# A nanobody against a BrnT family toxin

The target is a BrnT family toxin from an unclassified Paracoccus.

Target sequence: MVFGDQVFEDDNHLIIPSIREIDGEERFKVVGIVGEKLFTGVFVWRGERPRFISVRRSNKGEEKAYRTAC

Starting nanobody, numbered sequentially along the chain: DVQLVESGGGLVQPGGSLRLSCAASGRTSSIVSTGWFRQAPGKAREFVVAISIVGITYDAVSLEGRFTISRDNAKNTVYLQINSLRPEDTAVYYCASALVYSPRLVSLPESYDYWGQGTLVTVSS

Modelled complex:
Amino acid sequence: MVFGDQVFEDDNHLIIPSIREIDGEERFKVVGIVGEKLFTGVFVWRGERPRFISVRRSNKGEEKAYRTAC
Amino acid sequence: DVQLVESGGGLVQPGGSLRLSCAASGRTSSIVSTGWFRQAPGKAREFVVAISIVGITYDAVSLEGRFTISRDNAKNTVYLQINSLRPEDTAVYYCASALVYSPRLVSLPESYDYWGQGTLVTVSS
């Protein structure tokens, strides 16, 4: 079980905007390694903390973006 | 399209303080990082400090904590507080914003997608 805050603990985490901002809430993705695997947390920003909508294994596009940023 | 406008520059005495503002307008919803850079005449643009959309900050160690970044999301404005000003802080200060944040990219000017036109800070000697 992976919580979204754990993804931010990766010193090489990546933050990118999400395509779904049109829903009236700006959404973001954080991509990072938790344990030995790459996870993506989808969150909205409300005030001072992220509110996670989902935390899941990263897809191929997210994985590519993560590696390219390194 | 995103526009960034810096303000707050001017002439100050050594030991003084200034607060610079970076107001963002346009399609700002995709911005995940904002940073401050500076450029003295004849020198390369130098990283000062940055803040992510989630409030994580990163600053240049050589500046000894004299530069503090903060963000007011309601105003789409990022601030740079400069304390204990020295003559060597004289430069044009630029804000920049990015569509991708990573701790490894934050100090690299080429990782930023939008730039302001700069505001001049002059510290008298």

Every structure and every effect on binding described here comes from computational prediction rather than measurement.

## CDR2 and the aromatic patch

Trial 1 makes S52M in CDR2, and the model predicts greatly impaired binding to the target. The binder's Ser52 only grazes the target's Ile15, and with methionine there the model finds no convincing complex. The long side chain may be hard to accommodate, but the contacts leave the cause open. The starting design is kept.

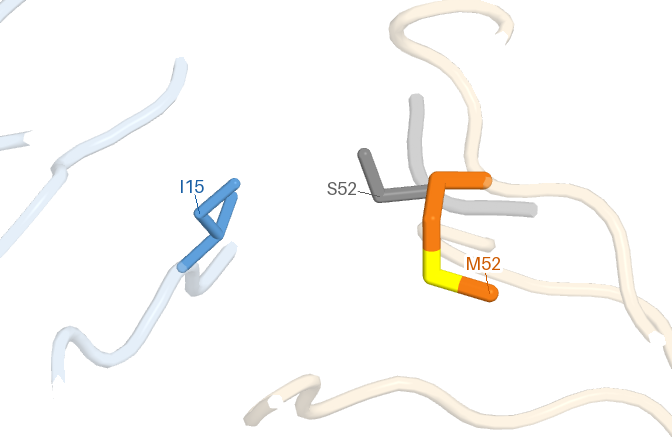
S52M beside the target's Ile15, with the old side chain gray, the new one orange and target residues blue. Here and below, any dashes link polar atoms that lie close in one sampled model; the discussion ignores those that don't recur across predictions.

Trial 2 tests V54P, also in CDR2, and the predicted call is much worse. Val54 lies against the target's Phe8, Phe43 and Trp45, an aromatic patch well suited to a branched hydrocarbon side chain. The proline variant has no reliable placement. Proline restricts the backbone and removes its amide hydrogen, so it may distort the loop that presents this position. Valine stays.

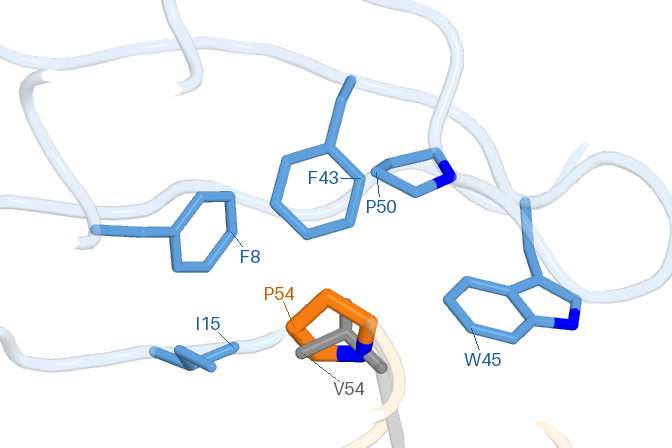
V54P with the target's Phe8, Ile15, Phe43, Trp45 and Pro50.

## CDR3, at the interface and away from it

In trial 3, swapping in L99I and S102W is expected to leave a far weaker binder. Both CDR3 residues make only glancing contact: Leu99 with the target's strand from Ile15 to Pro17, and Ser102 with its Asn12, His13, Leu14 and Ala69. The variant cannot be placed with confidence. Tryptophan may be too bulky for the serine's niche, though the two mutations cannot be separated, and both are dropped.

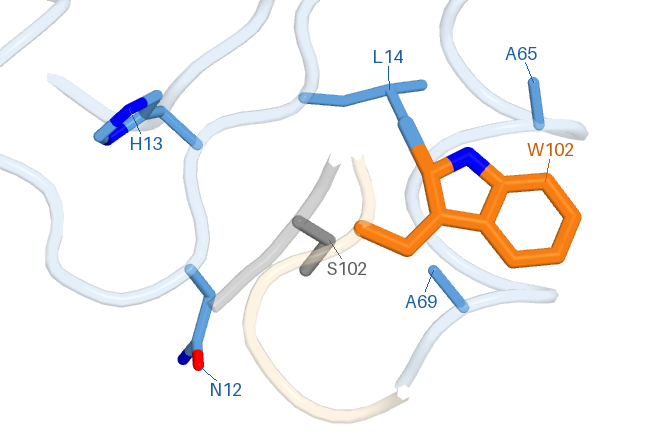
S102W among the target's Asn12, His13, Leu14, Ala65 and Ala69.

In trial 4, S111T presumably makes the binder superior to the starting design. Neither serine nor threonine at this CDR3 position touches the target consistently, but the binder's Ser102 now settles against the target's Leu14. Any benefit is probably indirect, perhaps because the branched threonine steadies the loop. This becomes the best design so far.

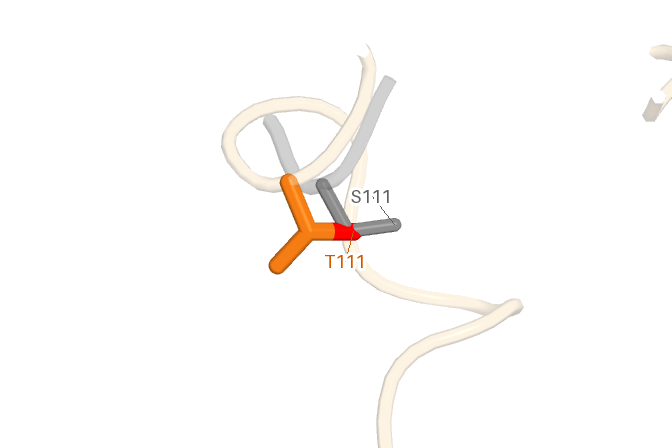
S111T, with no target residue close enough to be drawn.

## The aromatic patch and the loop around Asn12

Trial 5 introduces I53L in CDR2, for which the model predicts impaired binding. In the best design so far, Ile53 rests on the target's Trp45. Leucine, which branches farther from the backbone, also reaches the target's Phe28 and Phe43, but the binder's Ile56 loses the target's Phe8. In this setting the wider reach may not repay that loss, and the mutation is set aside.

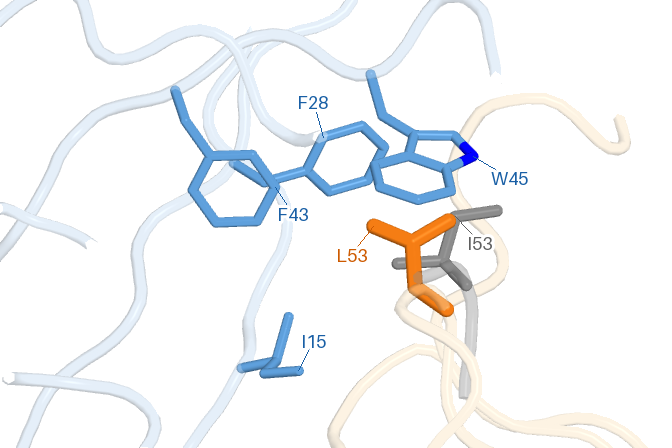
I53L with the target's Ile15, Phe28, Phe43 and Trp45.

Trial 6 combines I56R in CDR2 with S102K and R104K in CDR3, and the computed call is much worse. Before the change, Ile56 contacts the target's Phe8 and His13, while Ser102 hydrogen bonds to the backbone of that histidine. Arg104 hydrogen bonds to the target's Asn12 and leans on its Cys70. Afterward no credible complex emerges. Long, charged side chains plausibly suit neither the hydrophobic contact at 56 nor the close approach at 102, but no single mutation can be blamed. None is retained.

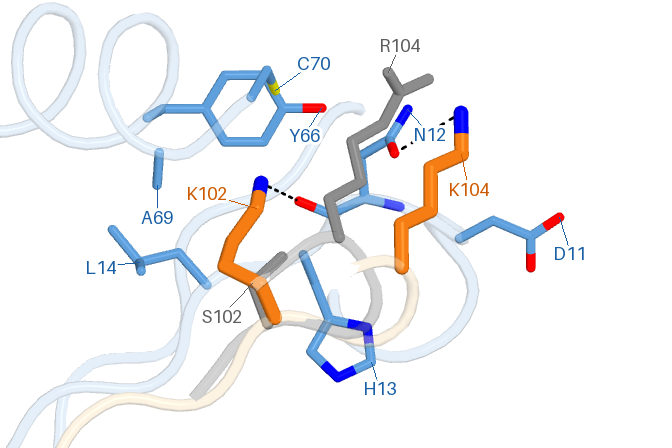
S102K and R104K near the target's Asp11, Asn12, His13, Leu14, Ala69 and Cys70.

In trial 7, swapping in S29E, S30T and R104Y is predicted to give a far weaker binder. In CDR1, Ser29 touches the target's Glu26 and Ser30 its Pro17, while Arg104 holds its Asn12. The model cannot place the variant reliably. Glutamate at 29 would bring like charges together, which is one possible cause among the three changes. All are discarded.

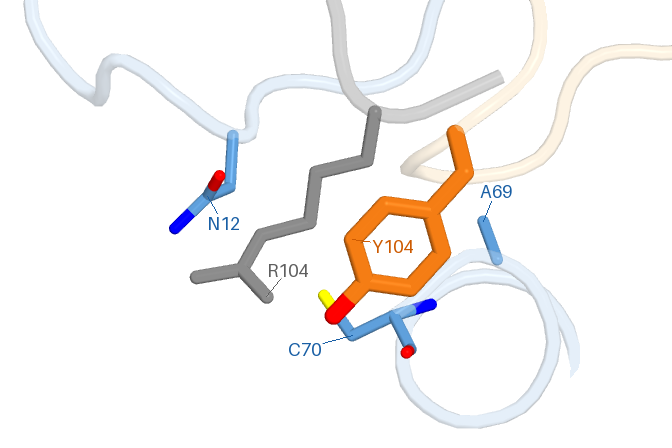
R104Y, with the variant laid onto the earlier design's pose, near the target's Asn12, Ala69 and Cys70.

In trial 8, S102N, P103H and R104A presumably make the binder far inferior to the best design so far. Asn102 still touches the target's Leu14, but its hydrogen bond goes to the backbone of Ala69 instead of His13. The binder's His103 trades proline's contact with the target's Asn12 for one with Asp11, and pairs backbone to backbone with His13. Ala104 loses arginine's hydrogen bond to the target's Asn12 and its contact with Cys70, and the binder's Leu105 leaves the target's Ala69. The new bonds apparently do not offset looser packing at the target's C-terminus, and the set is rejected.

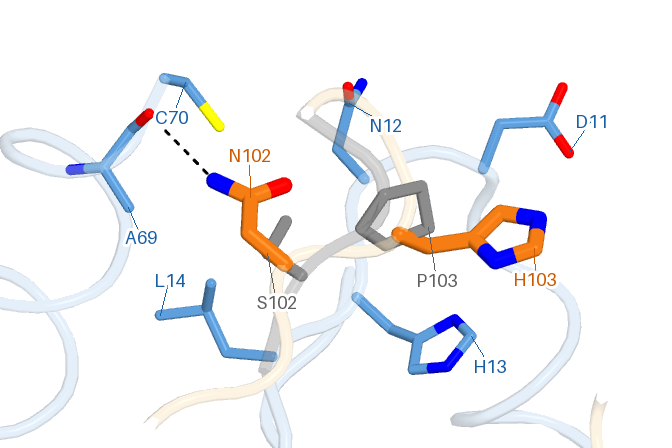
S102N and P103H with the target's Asp11, Asn12, His13, Leu14, Ala69 and Cys70.

## The Ile15 strand and its aromatic neighbors

Trial 9 pairs V32I in CDR1 with I53L, and the model predicts severely impaired binding. Val32 sits on the target's Ile15 and Phe28, and Ile53 on its Trp45. The double mutant yields no trustworthy complex. Both changes preserve hydrophobic character, and the contacts do not explain so large an effect. The pair is not carried forward.

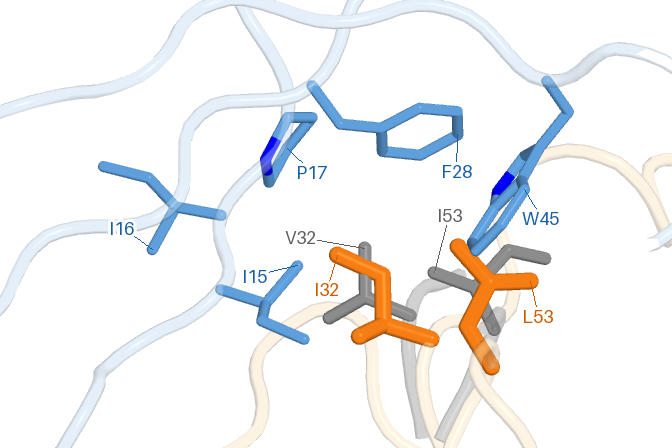
V32I and I53L with the target's Ile15, Ile16, Pro17, Phe28 and Trp45.

Trial 10 brings together S52E, L99I and V100Q, and the predicted call is worse. Glu52 gains a hydrogen bond to the target's His13, Ser102 gains one to the backbone of its Asn12, and Ile99 skims the strand much as leucine does. Gln100 keeps valine's contact with the target's Ile16 but not with Leu14. The binder's Ser30 and Tyr101 also lose their packing against the target's Pro17 and Ile15, respectively. Polar bonds seem a poor exchange for this nonpolar packing, and the mutations are dropped.

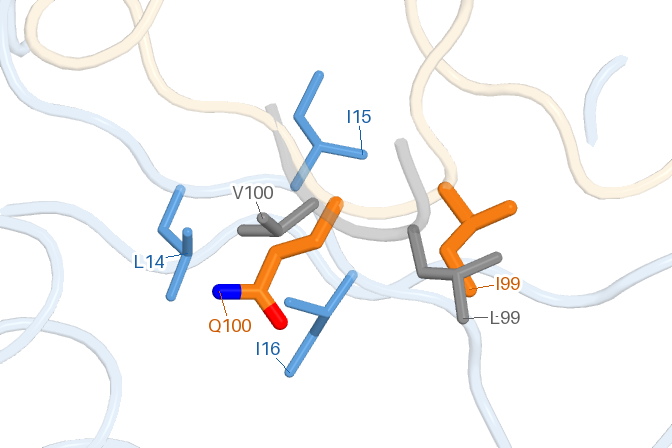
V100Q and L99I along the target's Leu14, Ile15 and Ile16.

In trial 11, swapping in I53L, Y101F and L105R is expected to leave a weaker binder. Leu53 again spreads over the target's Phe28, Phe43 and Trp45. In CDR3, Phe101 preserves tyrosine's packing and backbone hydrogen bond with the target's Ile15, and Arg105 still touches its Ala69. However, Ile56 slips off the target's Phe8 and Ser102 off its Leu14. The result resembles that of I53L alone, so the other two mutations may add little. None is kept.

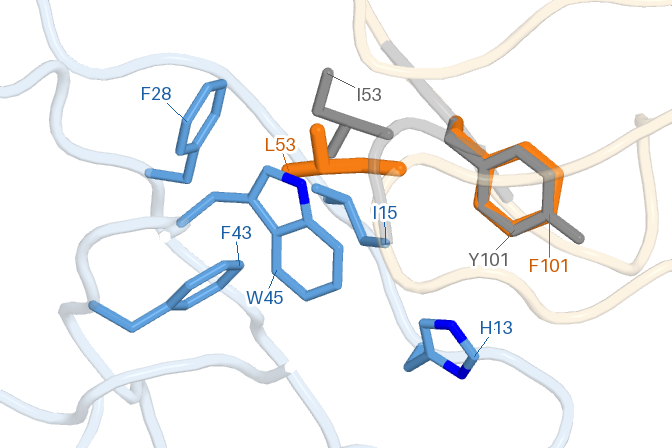
I53L and Y101F with the target's His13, Ile15, Phe28, Phe43 and Trp45.

In trial 12, I53L with R104V presumably makes the binder far inferior to the best design so far. The mutations replace the isoleucine on the target's Trp45 and the arginine spanning its Asn12 and Cys70, and no dependable complex is found. Valine cannot make arginine's side-chain hydrogen bond, but that loss is not shown to be the cause. The design carrying only S111T stands.

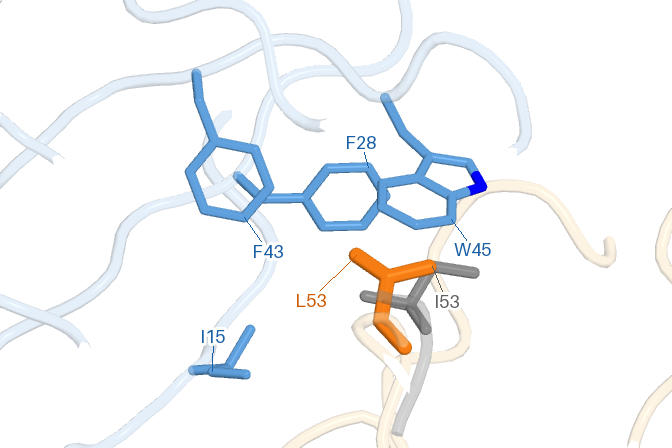
I53L facing the target's Ile15, Phe28, Phe43 and Trp45.

## Where CDR1 and CDR3 meet the strand

Trial 13 makes V32I and L99N, and the model predicts improved binding. Ile32, larger than valine by one carbon, keeps the target's Ile15 and Phe28 and extends to its Ile16 and Pro17. Asn99 brushes the strand as lightly as leucine does. Meanwhile, Ser30 releases the target's Pro17, and Val100 releases its Leu14 and Ile16. Fuller coverage by Ile32 is an attractive explanation, but V32I also features in the poorly rated trial 9, so the credit belongs to the pair. Both join S111T in the best design so far.

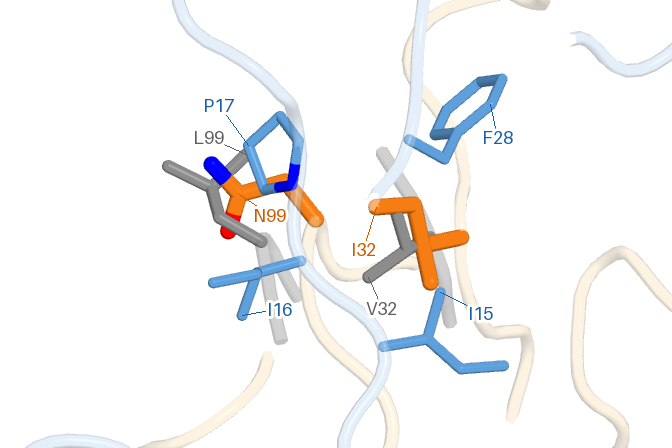
V32I and L99N with the target's Ile15, Ile16, Pro17 and Phe28.

Trial 14 combines the reversion N99L with S102A, and the computed call is much worse. Leu99 and Ala102 touch the target only lightly, like the residues they replace, and Val100 regains the target's Ile16. Farther away, Ile56 loses the target's Phe8, and the framework residue Asn73 loses a hydrogen bond to the backbone of the target's Gly47. These distant losses suggest that the whole binder shifts, though either mutation could be responsible. Asn99 and Ser102 remain.

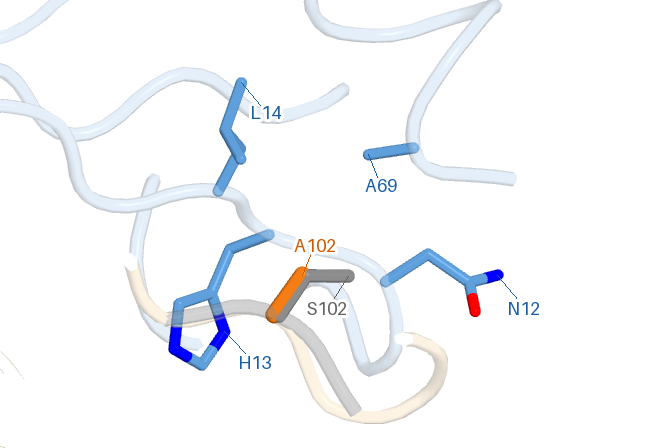
S102A beside the target's Asn12, His13, Leu14 and Ala69.

In trial 15, swapping in S30G, I32P and I53T is predicted to produce a far weaker binder. Ser30 is only marginally in contact with the target's Glu26, but Ile32 covers its Ile15 strand and Phe28, and Ile53 its Phe28 and Trp45. The model finds no convincing arrangement for the variant. Proline and threonine offer less hydrocarbon surface than isoleucine, and glycine and proline may also reshape CDR1. All three are rejected.

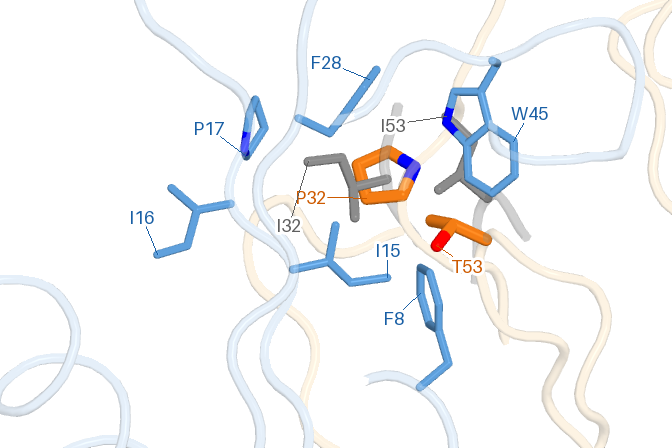
I32P and I53T with the target's Phe8, Ile15, Ile16, Pro17, Phe28 and Trp45.

In trial 16, Y101F presumably leaves the binder on par with the best design so far. Either ring lies against the target's His13 and Ile15, and the backbone hydrogen bond to Ile15 survives. Arg104 also picks up a hydrogen bond to the backbone of the target's Cys70. The tyrosine hydroxyl appears dispensable, but with no predicted gain, Tyr101 stays.

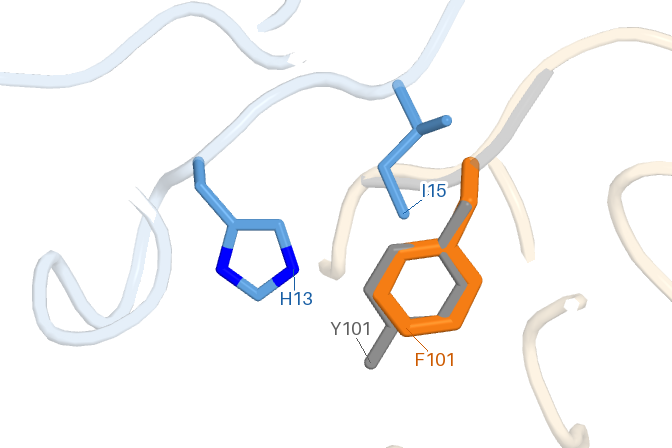
Y101F against the target's His13 and Ile15.

## Position 53 and the target's C-terminus

Trial 17 applies I53L, Y58K and R104V, and the model predicts improved binding. Leu53 adds the target's Phe43 to the Phe28 and Trp45 that isoleucine touches. Position 58, in CDR2, makes no lasting contact as either tyrosine or lysine. Val104 gives up arginine's hydrogen bond to the target's Asn12 and its contact with Ala69 but keeps Cys70, while Ser102 now hydrogen bonds to the Ala69 backbone.

The same I53L and R104V fare very badly in trial 12, without Ile32, Asn99 or Lys58. Their value evidently depends on context, and the contacts do not reveal which difference matters. All three mutations are carried forward.

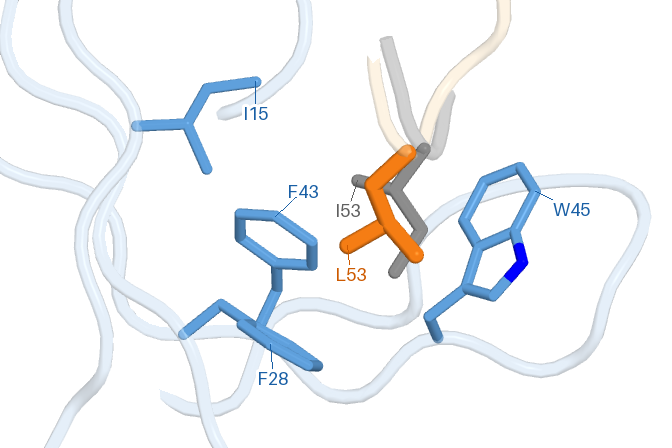
I53L among the target's Ile15, Phe28, Phe43 and Trp45.

Trial 18 tests I32V with L53Q, and the predicted call is much worse. Val32 withdraws from the target's Ile16 and Pro17, and Gln53 retains only Trp45 among the target's aromatics. Val54 loses the target's Phe43, Ile56 loses its His13, and Asn73 loses the bond to its Gly47. New contacts from Asn73 to the target's Glu48 and from Val100 to its Ile16 do not appear to compensate. A shorter side chain and a polar amide together probably leave the hydrophobic surface poorly covered. Neither is adopted.

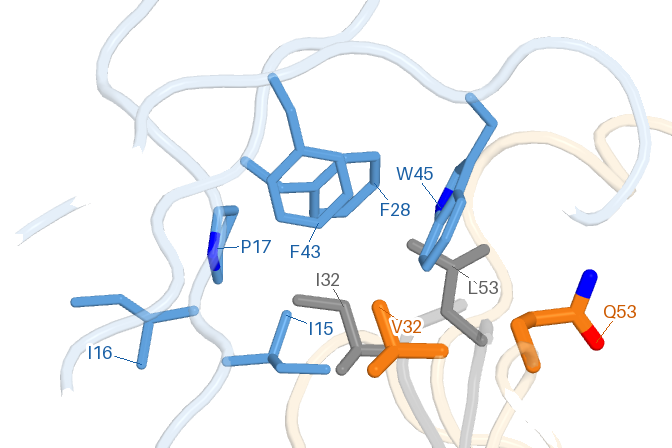
I32V and L53Q with the target's Ile15, Ile16, Pro17, Phe28, Phe43 and Trp45.

## The interface as a whole

The best design overall comes from trial 17 and carries V32I, I53L, Y58K, L99N, R104V and S111T. It is predicted to bind far better than the starting design, and its interface is modelled with confidence.

Final sequence: DVQLVESGGGLVQPGGSLRLSCAASGRTSSIISTGWFRQAPGKAREFVVAISLVGITKDAVSLEGRFTISRDNAKNTVYLQINSLRPEDTAVYYCASANVYSPVLVSLPETYDYWGQGTLVTVSS

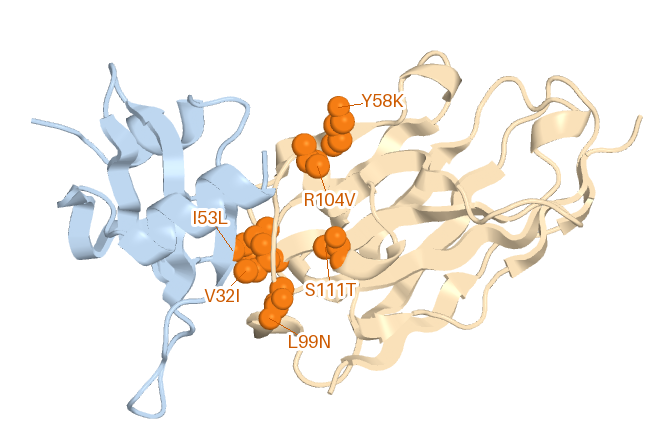
The final complex, with the target pale blue, the binder pale orange and the side chains that differ from the start as orange spheres.

The predictions favor branched hydrophobic side chains over the target's strands and aromatic patch. The binder's Ile32 covers Ile15 to Pro17 and Phe28, its Leu53 covers Phe28, Phe43 and Trp45, and its Val54 covers Phe8, Phe43 and Trp45. Ile56 adds a contact with the target's His13.

In CDR3, they favor tyrosine or phenylalanine at 101, with its backbone bonded to the target's Ile15, and a small serine at 102, bonded to the Ala69 backbone. Pro103, Val104 and Leu105 rest on the target's Asn12, Cys70 and Ala69, respectively. Further hydrogen bonds run from the binder's Ser29 to the target's Glu26 and from its Asn73 to the Gly47 backbone.

The predictions disfavor methionine at 52 and proline at 54. On the weaker evidence of combined mutations, they also disfavor polar residues at 53 or 56, bulky ones at 102, proline at 32 and an acid facing the target's Glu26. Added hydrogen bonds do not reliably make up for lost packing. Finally, Leu53 and Val104 are favored only in the company of the other final mutations, some of which make no steady contact with the target, so each substitution is best judged within the design that carries it.